The target was a nuclear transport factor 2 family protein from Actinokineospora, possibly a single domain of it: MKWRSWREAGVVVALVGAAVARSSGAEAVPALSSTEVATWVSDHLRARADVGTGAEPGTAAARLPGSMTGGFAARTATALTVLDAADERYRAHPLAGHDAADLDITVERITVSGTSAHAVVAERTTLHFTAAGEQNPGVPEAEGYSLVHDFELVVVDGRWLLADSRPRLAPSGGPPPLTQADHRGGR

The starting design was an antibody Fv, numbered sequentially along each chain: VH: EVQLVESGGALVQPGRSLRLSCAASGFTISNKSMHWVRQAPGKGLEWVSGINRSGDSTGYADSVKGRFTISRDNAKNSLYLQVNSLRAEDTALYYCVKVGVRFYGEPSNKSDFEYWGQGTLVTVSS VL: DIVMTQFPLSLPVTPGEPASISCRSSQSLLNFNGRTYLDWYLQKPGQSPQLLIYLVSNRASGVPDRFSGSGSGTDFTLKISRVEAEDVGVYYCMQSHGRRTFGQGTRLEIK

Co-folded model of the target and the binder:
């Protein structure tokens, strides 16, 4: 097993066991492409990681996939602002700041039911600590986590859109990095 | 198989210099921070120096700062420590270390593990 | 730098009996992110150090469950529930909250 060492933002998307069901109804429910879902989910999770590694929330929000419901886009933009505020406190402490993220994202399953769909998405993310020069020269290089997400999709005006996202957080051990906004909003 | 192999240690007089090398195999160091840790004979472990994955951030223990320089050559998959103005207290076995990723939950990849070489011996005798 | 103090420095143990090693830091190792960057290493005779426990209580891959770590703030403990002959060596605590520093080491020996 070999790491892919892509120079781009460190995002690796793997489609394993993804299944796409198509409605054959007269209402012309569009086919849902597993490749497009993977792109939309990756862009969504990338925006979160970008804020966690120093990007401005507004800049990251501008890069969200266009295939999101207005409500979900608004909630996501708010969550990015919350993450940035929490991350500012982290950046003030040794070992709390990150300057890069490597994301491995796998769409494990897509289930379509009429004009709704559900995607099970696995994330494996490695966060690299900012090397603070002389202030903290012995820091760990990186920390990592694995997290499964449930994404919901709906058809709006003949198009599939991401409508919601929920991480499957462990009942113990505290939330992984970058999930602080999810923690505040869900539990 | 992941290996780190150090070389360049020698018996030298005080004030001399050496270049320590660490060749990595079984993984690429290009996305990894790397460290040197030393152990004087019969003594404990002392962190000496570290370098981040890009090489633009380095750190040194106070005991070696100004005398030692850490560097990396990602194309050769190698880590270096230039050790100048050697003193008797620098006598030690010098280990090359790839620090592991600290995972929340179960670690899953061998590439996330921590690895140490067997060390290269520097003896500074006056 | 953060000073790490181990106790005891020498630990003779009868095989099959438990062992406990303490480590104290000169300042709290609790990071703002809620994590405590305290690791334990074992250096067996003639070998390089190997990671045993990370982040206070997580066993590294392949480490038997007879090893456990605990503690918080400035006080940490490594326990071996039932010492075996292969456990002989020098145990080090190490912090990476700041510049990496190690304790003095605890030499575990079979009586």

All the structures and outcomes here came from computation, and none was measured in an experiment.

The first trial combined heavy V101->K/N109->E, both in CDR-H3, and predicted binding was weaker. Heavy V101 had rested against target A142 and E143, while heavy N109 only grazed target R124. Each new charge might seem to complement a nearby target residue, but the resulting complex could not be modelled reliably. The loss could not be assigned to either replacement alone.

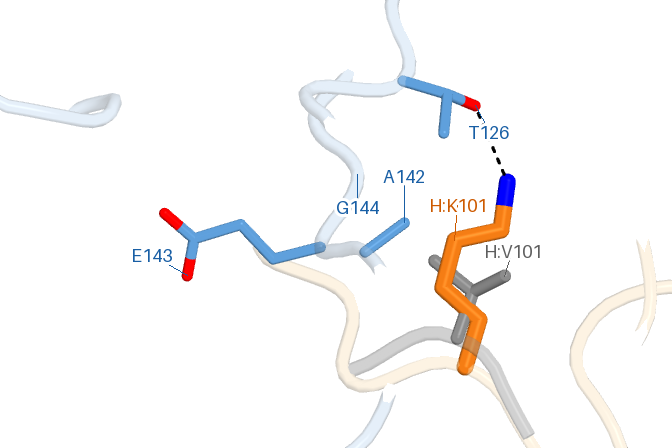
Heavy V101->K near target A142, E143 and G144, with the old side chain gray, the new one orange and target residues blue. Only one of the repeated predictions is pictured each time, with dashes for its possible hydrogen bonds; the description keeps to bonds found in a majority of the models.

Heavy Y104->F, also in CDR-H3, gave a predicted gain. The tyrosine had hydrogen-bonded to target E143 and lain against E143, Y145 and P177. Phenylalanine settled instead on target G173 and G174, kept the backbone hydrogen bond to G144 and added one to S146. Dropping the hydroxyl may have let the ring lie on these glycines, which have no side chains to obstruct it. This became the working design.

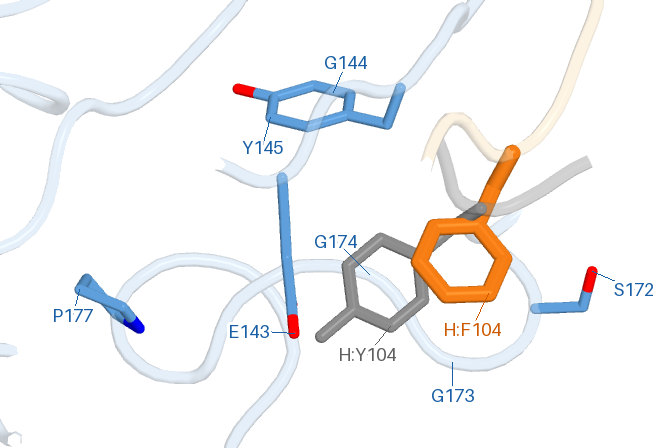
Heavy Y104->F with target E143, G144, Y145, G173, G174 and P177.

With heavy S57->G in CDR-H2, the modelled interaction stayed about the same. Serine had only skimmed target A131 to G133, and glycine still skimmed A132 and G133. The side chain apparently contributed little in this pose, and serine was retained.

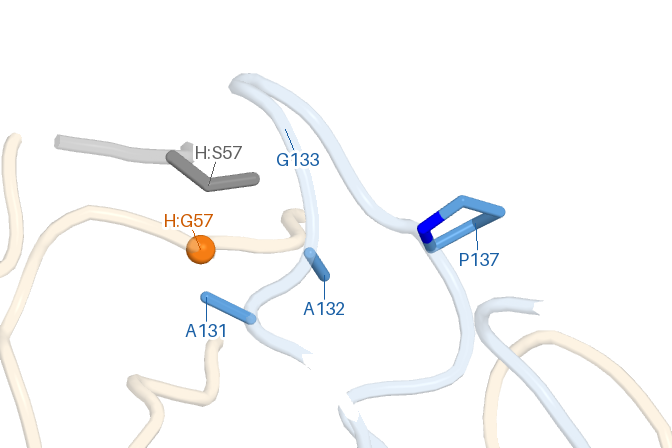
Heavy S57->G beside target A131, A132 and G133.

Light R35->E, in CDR-L1, was computed to be unfavorable. Arginine had formed a salt bridge with target E143 and lain along G174, hydrogen-bonding to its backbone. Glutamate found no lasting partner. Reversing the charge beside an acidic residue probably turned attraction into repulsion, so arginine stayed.

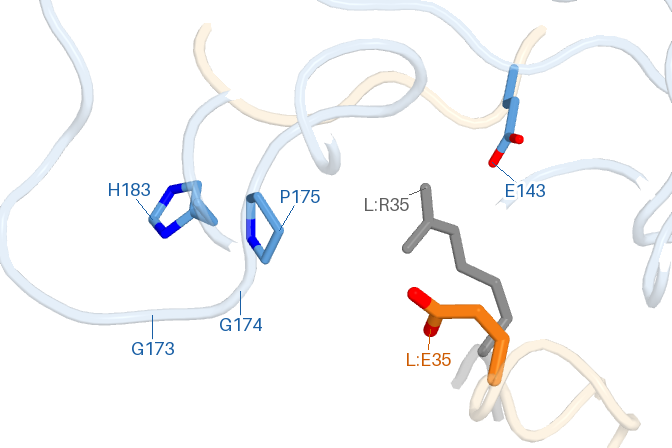
Light R35->E with target E143, G173, G174 and P175.

The modelled interaction also got weaker with heavy F104->N. Asparagine merely brushed the target, giving up the ring's contact with G173 and G174 and the backbone bonds to G144 and S146. A new hydrogen bond from light Y37 to target E143 did not compensate. A small polar group seemed a poor substitute for a flat nonpolar face, and phenylalanine remained.

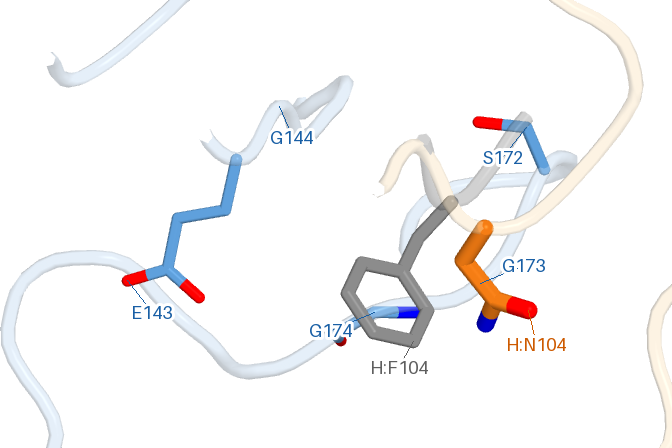
Heavy F104->N among target G144, S172, G173 and G174.

Next door, heavy F103->G produced a large predicted loss and was discarded. The ring had covered target R124, G144 and Y145, whereas glycine hardly reached G144. Heavy F104 also lost its backbone bond to target S146 and its contact with G173. Glycine likely both emptied a packing site and loosened the loop.

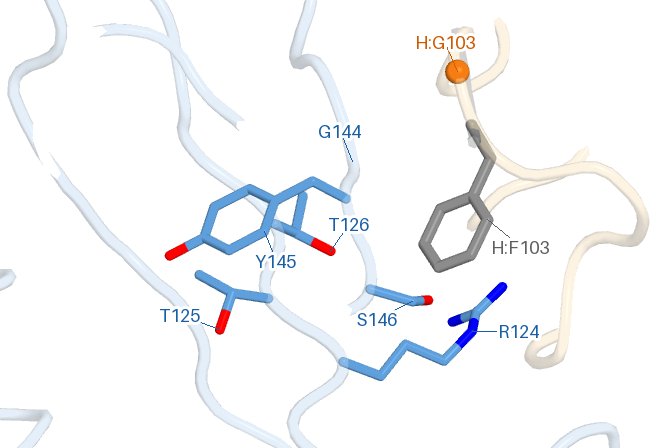
Heavy F103->G against target R124, G144, Y145 and S146.

Light L30->H left predicted binding essentially unchanged. Neither side chain at this CDR-L1 position made a persistent contact with the target, which probably explained why the change in polarity mattered so little. Leucine was kept.

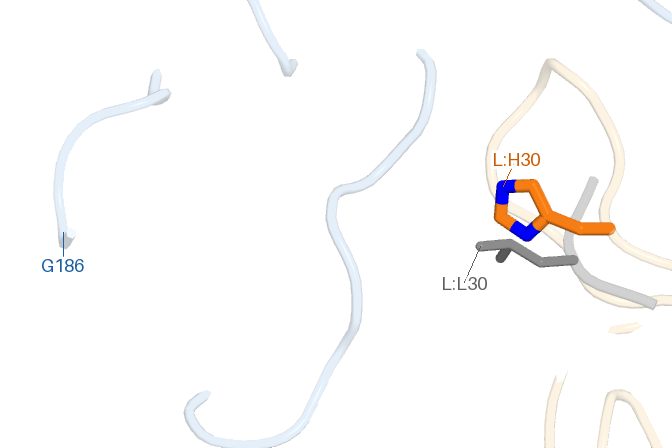
Light L30->H, shown with target G186.

Heavy E106->W, in CDR-H3, was computed to be neutral as well and was not adopted. Glutamate had lightly touched target R124 and S146, and tryptophan only grazed S146. Elsewhere, heavy R102 lost its backbone bond to target A142. The large ring evidently found no surface to cover.

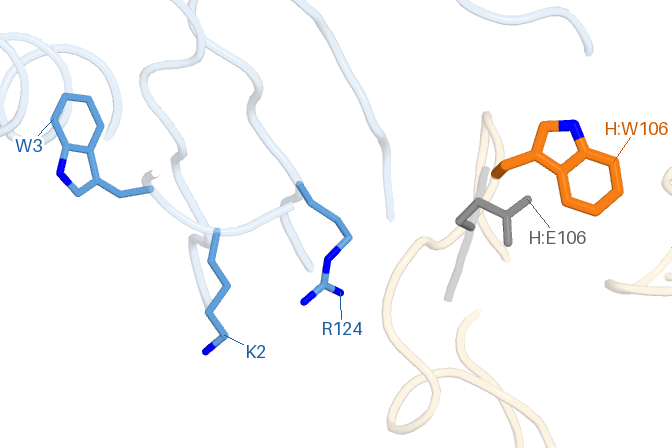
Heavy E106->W with target K2, W3 and R124.

Further along that loop, heavy S108->V brought neither a predicted gain nor a loss. Both residues only skirted target R124, so the added nonpolar bulk seemed to go unused. Heavy F104 traded contact with target G173 for Y145, and the working design stood.

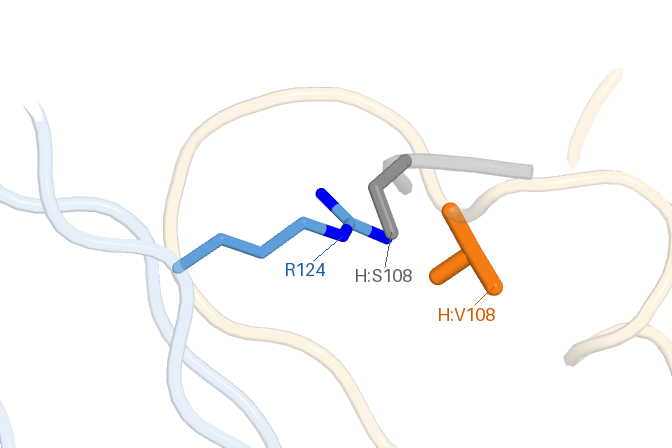
Heavy S108->V near target R124, with the old binder laid onto the new pose.

The next trial paired heavy N31->R with light G34->T, and the modelled interaction held level. In CDR-H1, asparagine had just reached target H128, and arginine formed a salt bridge with D102. In CDR-L1, threonine brushed target Y90, where glycine had made no stable contact. An exposed salt bridge often yields little because water competes for both charges, although these replacements were not tested separately. Neither was kept.

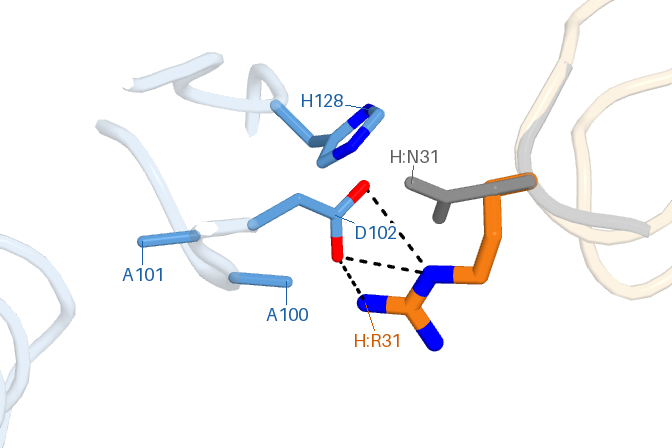
Heavy N31->R near target D102 and H128, with the old binder laid onto the new pose.

For heavy R102->L in CDR-H3, predicted binding was weaker. Leucine preserved arginine's backbone bonds to target A142 and G144 and even added contact with P140 and E143. However, heavy F104 lost its bond to target S146 and its contact with G173. The replacement may have disturbed the loop or removed a useful charge near acidic residues. Arginine stayed.

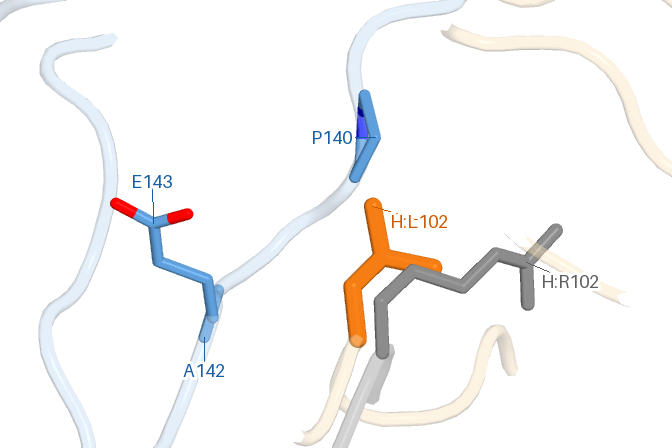
Heavy R102->L beside target P140, A142 and E143.

Heavy S33->T, in CDR-H1, came out as a predicted loss. Threonine sat against target E141 as serine had, and added a hydrogen bond involving the backbone. Meanwhile, heavy R102 lost its bond to target A142, and heavy F104 left G173. Each of those losses had also occurred in a neutral trial, so the contacts did not clearly explain the result. Serine was retained.

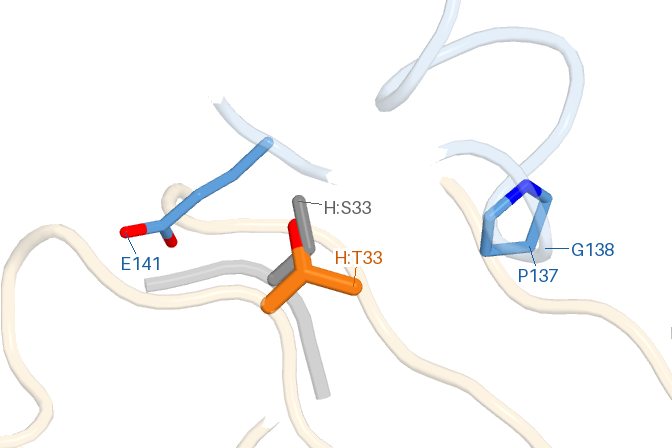
Heavy S33->T with target P137, G138 and E141.

Heavy E106->Q made no real difference to predicted binding. Glutamine kept only the faint contact with target S146, losing that with R124. Since acidic, amide and aromatic side chains had fared alike, the position appeared tolerant, and glutamate remained.

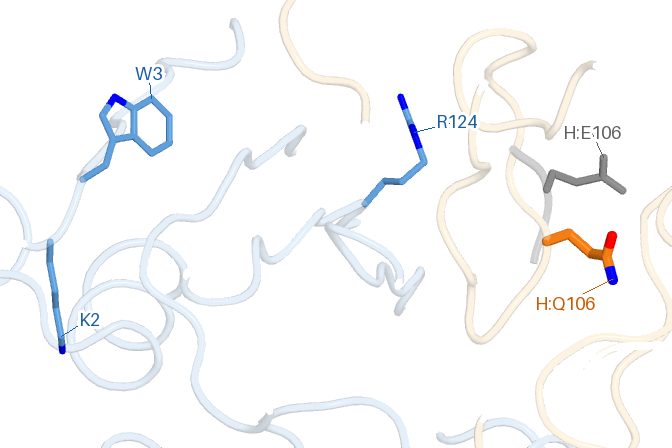
Heavy E106->Q with target K2, W3 and R124.

With heavy D112->W in CDR-H3, the modelled interaction got stronger. Aspartate had formed a salt bridge with target R124 in the starting design but had no steady partner in the working design. Tryptophan spread over target R124, G144, Y145 and S146 and hydrogen-bonded to T126. Its broad ring and polar NH plausibly suited these strands, which offered both packing surface and an acceptor.

The pose shifted too. Heavy R53 exchanged a salt bridge with target D99 for a hydrogen bond to H128, and heavy V101 and R102 let go of target A142. This variant became the working design.

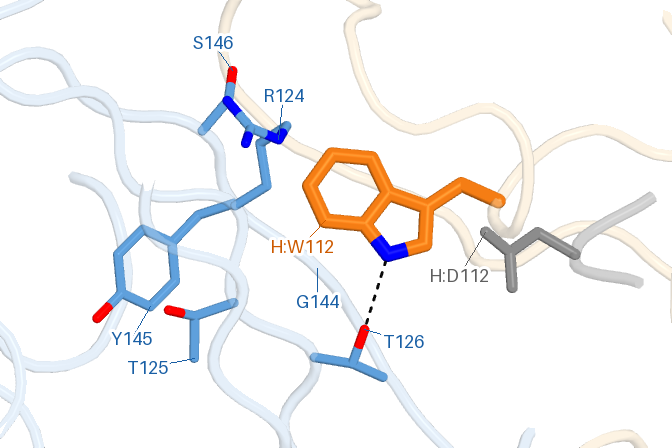
Heavy D112->W against target R124, T126, G144, Y145 and S146.

Heavy S57->G/light Y37->W was computed to be favorable, and both replacements were carried forward. In CDR-L1, tyrosine had rested on target P140, and the larger tryptophan reached F129 as well. Heavy S57 had by now been hydrogen-bonded to the backbone of target E134, whereas glycine only grazed E134 and P137. Light N31 also gained a bond to the backbone of target L95.

The wider nonpolar contact offered a plausible explanation. Still, the glycine had been neutral only in an earlier pose, and the tryptophan was never tried alone, so the credit stayed with the pair.

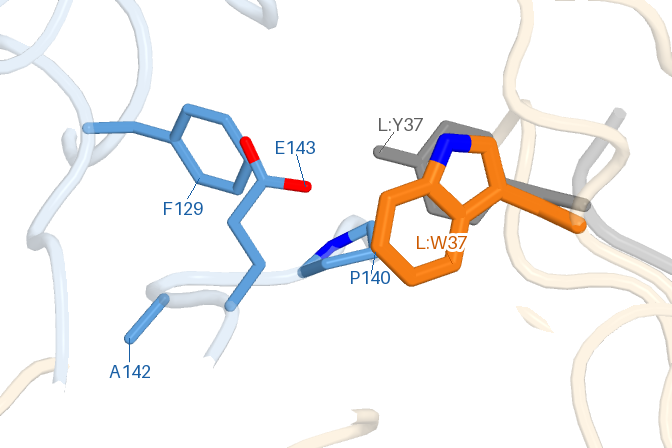
Light Y37->W with target F129, P140, A142 and E143.

Predicted binding was much weaker after heavy R53->N in CDR-H2. Arginine had lain against target H128, hydrogen-bonded to it and made a backbone-mediated bond with E141. Asparagine scarcely reached H128, and heavy P107 lost its hold on target A122, R124 and S146. The long side chain probably helped anchor the whole pose, and it was kept.

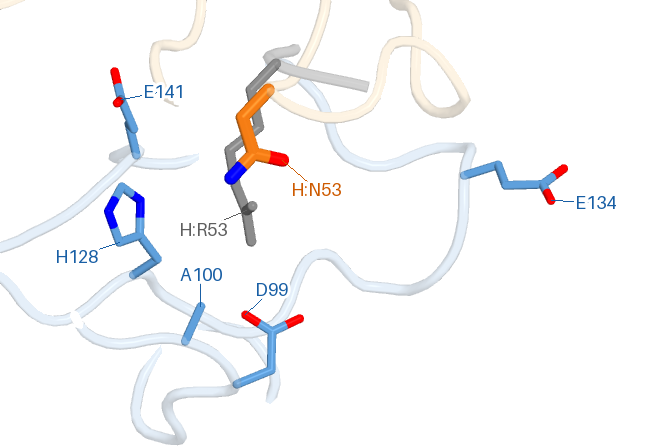
Heavy R53->N near target D99, H128 and E141.

Light G98->F, in CDR-L3, was computed to be strongly unfavorable and was not adopted. Glycine had sat lightly against target G138 and V139, while phenylalanine only brushed Q135 and N136. Heavy P107 again lost its contacts with target A122, R124 and S146. The ring may have crowded the target loop, or the light chain may have needed glycine's backbone freedom.

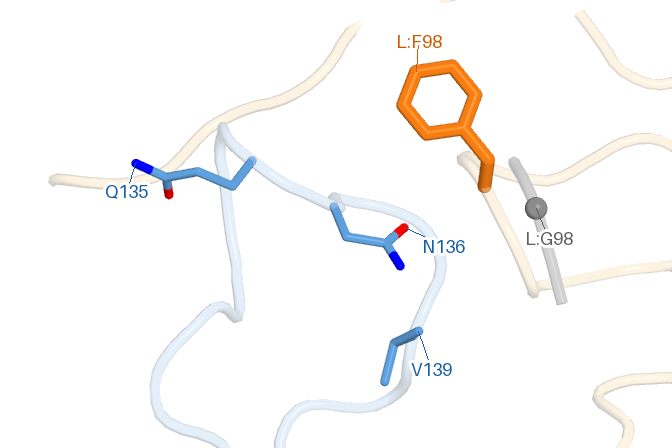
Light G98->F with target Q135, N136 and V139.

The best design overall therefore carried heavy S57->G/Y104->F/D112->W and light Y37->W. Its interface was modelled with confidence, and its predicted binding was far stronger than at the start.

Its sequence was: VH: EVQLVESGGALVQPGRSLRLSCAASGFTISNKSMHWVRQAPGKGLEWVSGINRSGDGTGYADSVKGRFTISRDNAKNSLYLQVNSLRAEDTALYYCVKVGVRFFGEPSNKSWFEYWGQGTLVTVSS VL: DIVMTQFPLSLPVTPGEPASISCRSSQSLLNFNGRTWLDWYLQKPGQSPQLLIYLVSNRASGVPDRFSGSGSGTDFTLKISRVEAEDVGVYYCMQSHGRRTFGQGTRLEIK

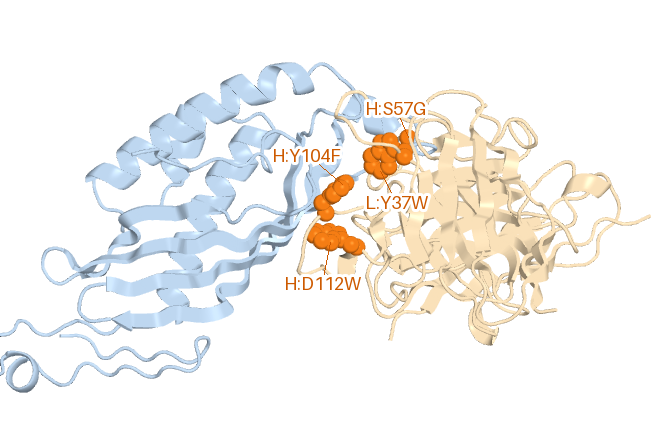
The final complex, with the target pale blue, the binder pale orange and the side chains that differ from the start as orange spheres.

Taken together, the predictions favored a CDR-H3 whose backbone, at heavy 102 and 104, paired with target G144 and S146, supported by aromatic side chains. These were phenylalanine at heavy 103 over target G144, phenylalanine at heavy 104 on target G173 and G174, and tryptophan at heavy 112 across target R124 to T126 and Y145. Around them, the predictions favored arginine at heavy 53 for target H128, at light 35 for target E143, and at heavy 102. Tryptophan at light 37 fitted target F129 and P140, though it was tested only alongside glycine at heavy 57.

Small residues were preferred beside the target loop from G138 to E141, namely serine at heavy 33 and glycine at light 98. The predictions argued against adding bulk there, shrinking the aromatic or arginine anchors, placing an acid opposite target E143, or introducing lysine at heavy 101 together with glutamate at heavy 109. Replacements at light 30 and heavy 106 and 108 changed little, and an extra salt bridge or hydrogen bond was no guarantee of a predicted gain.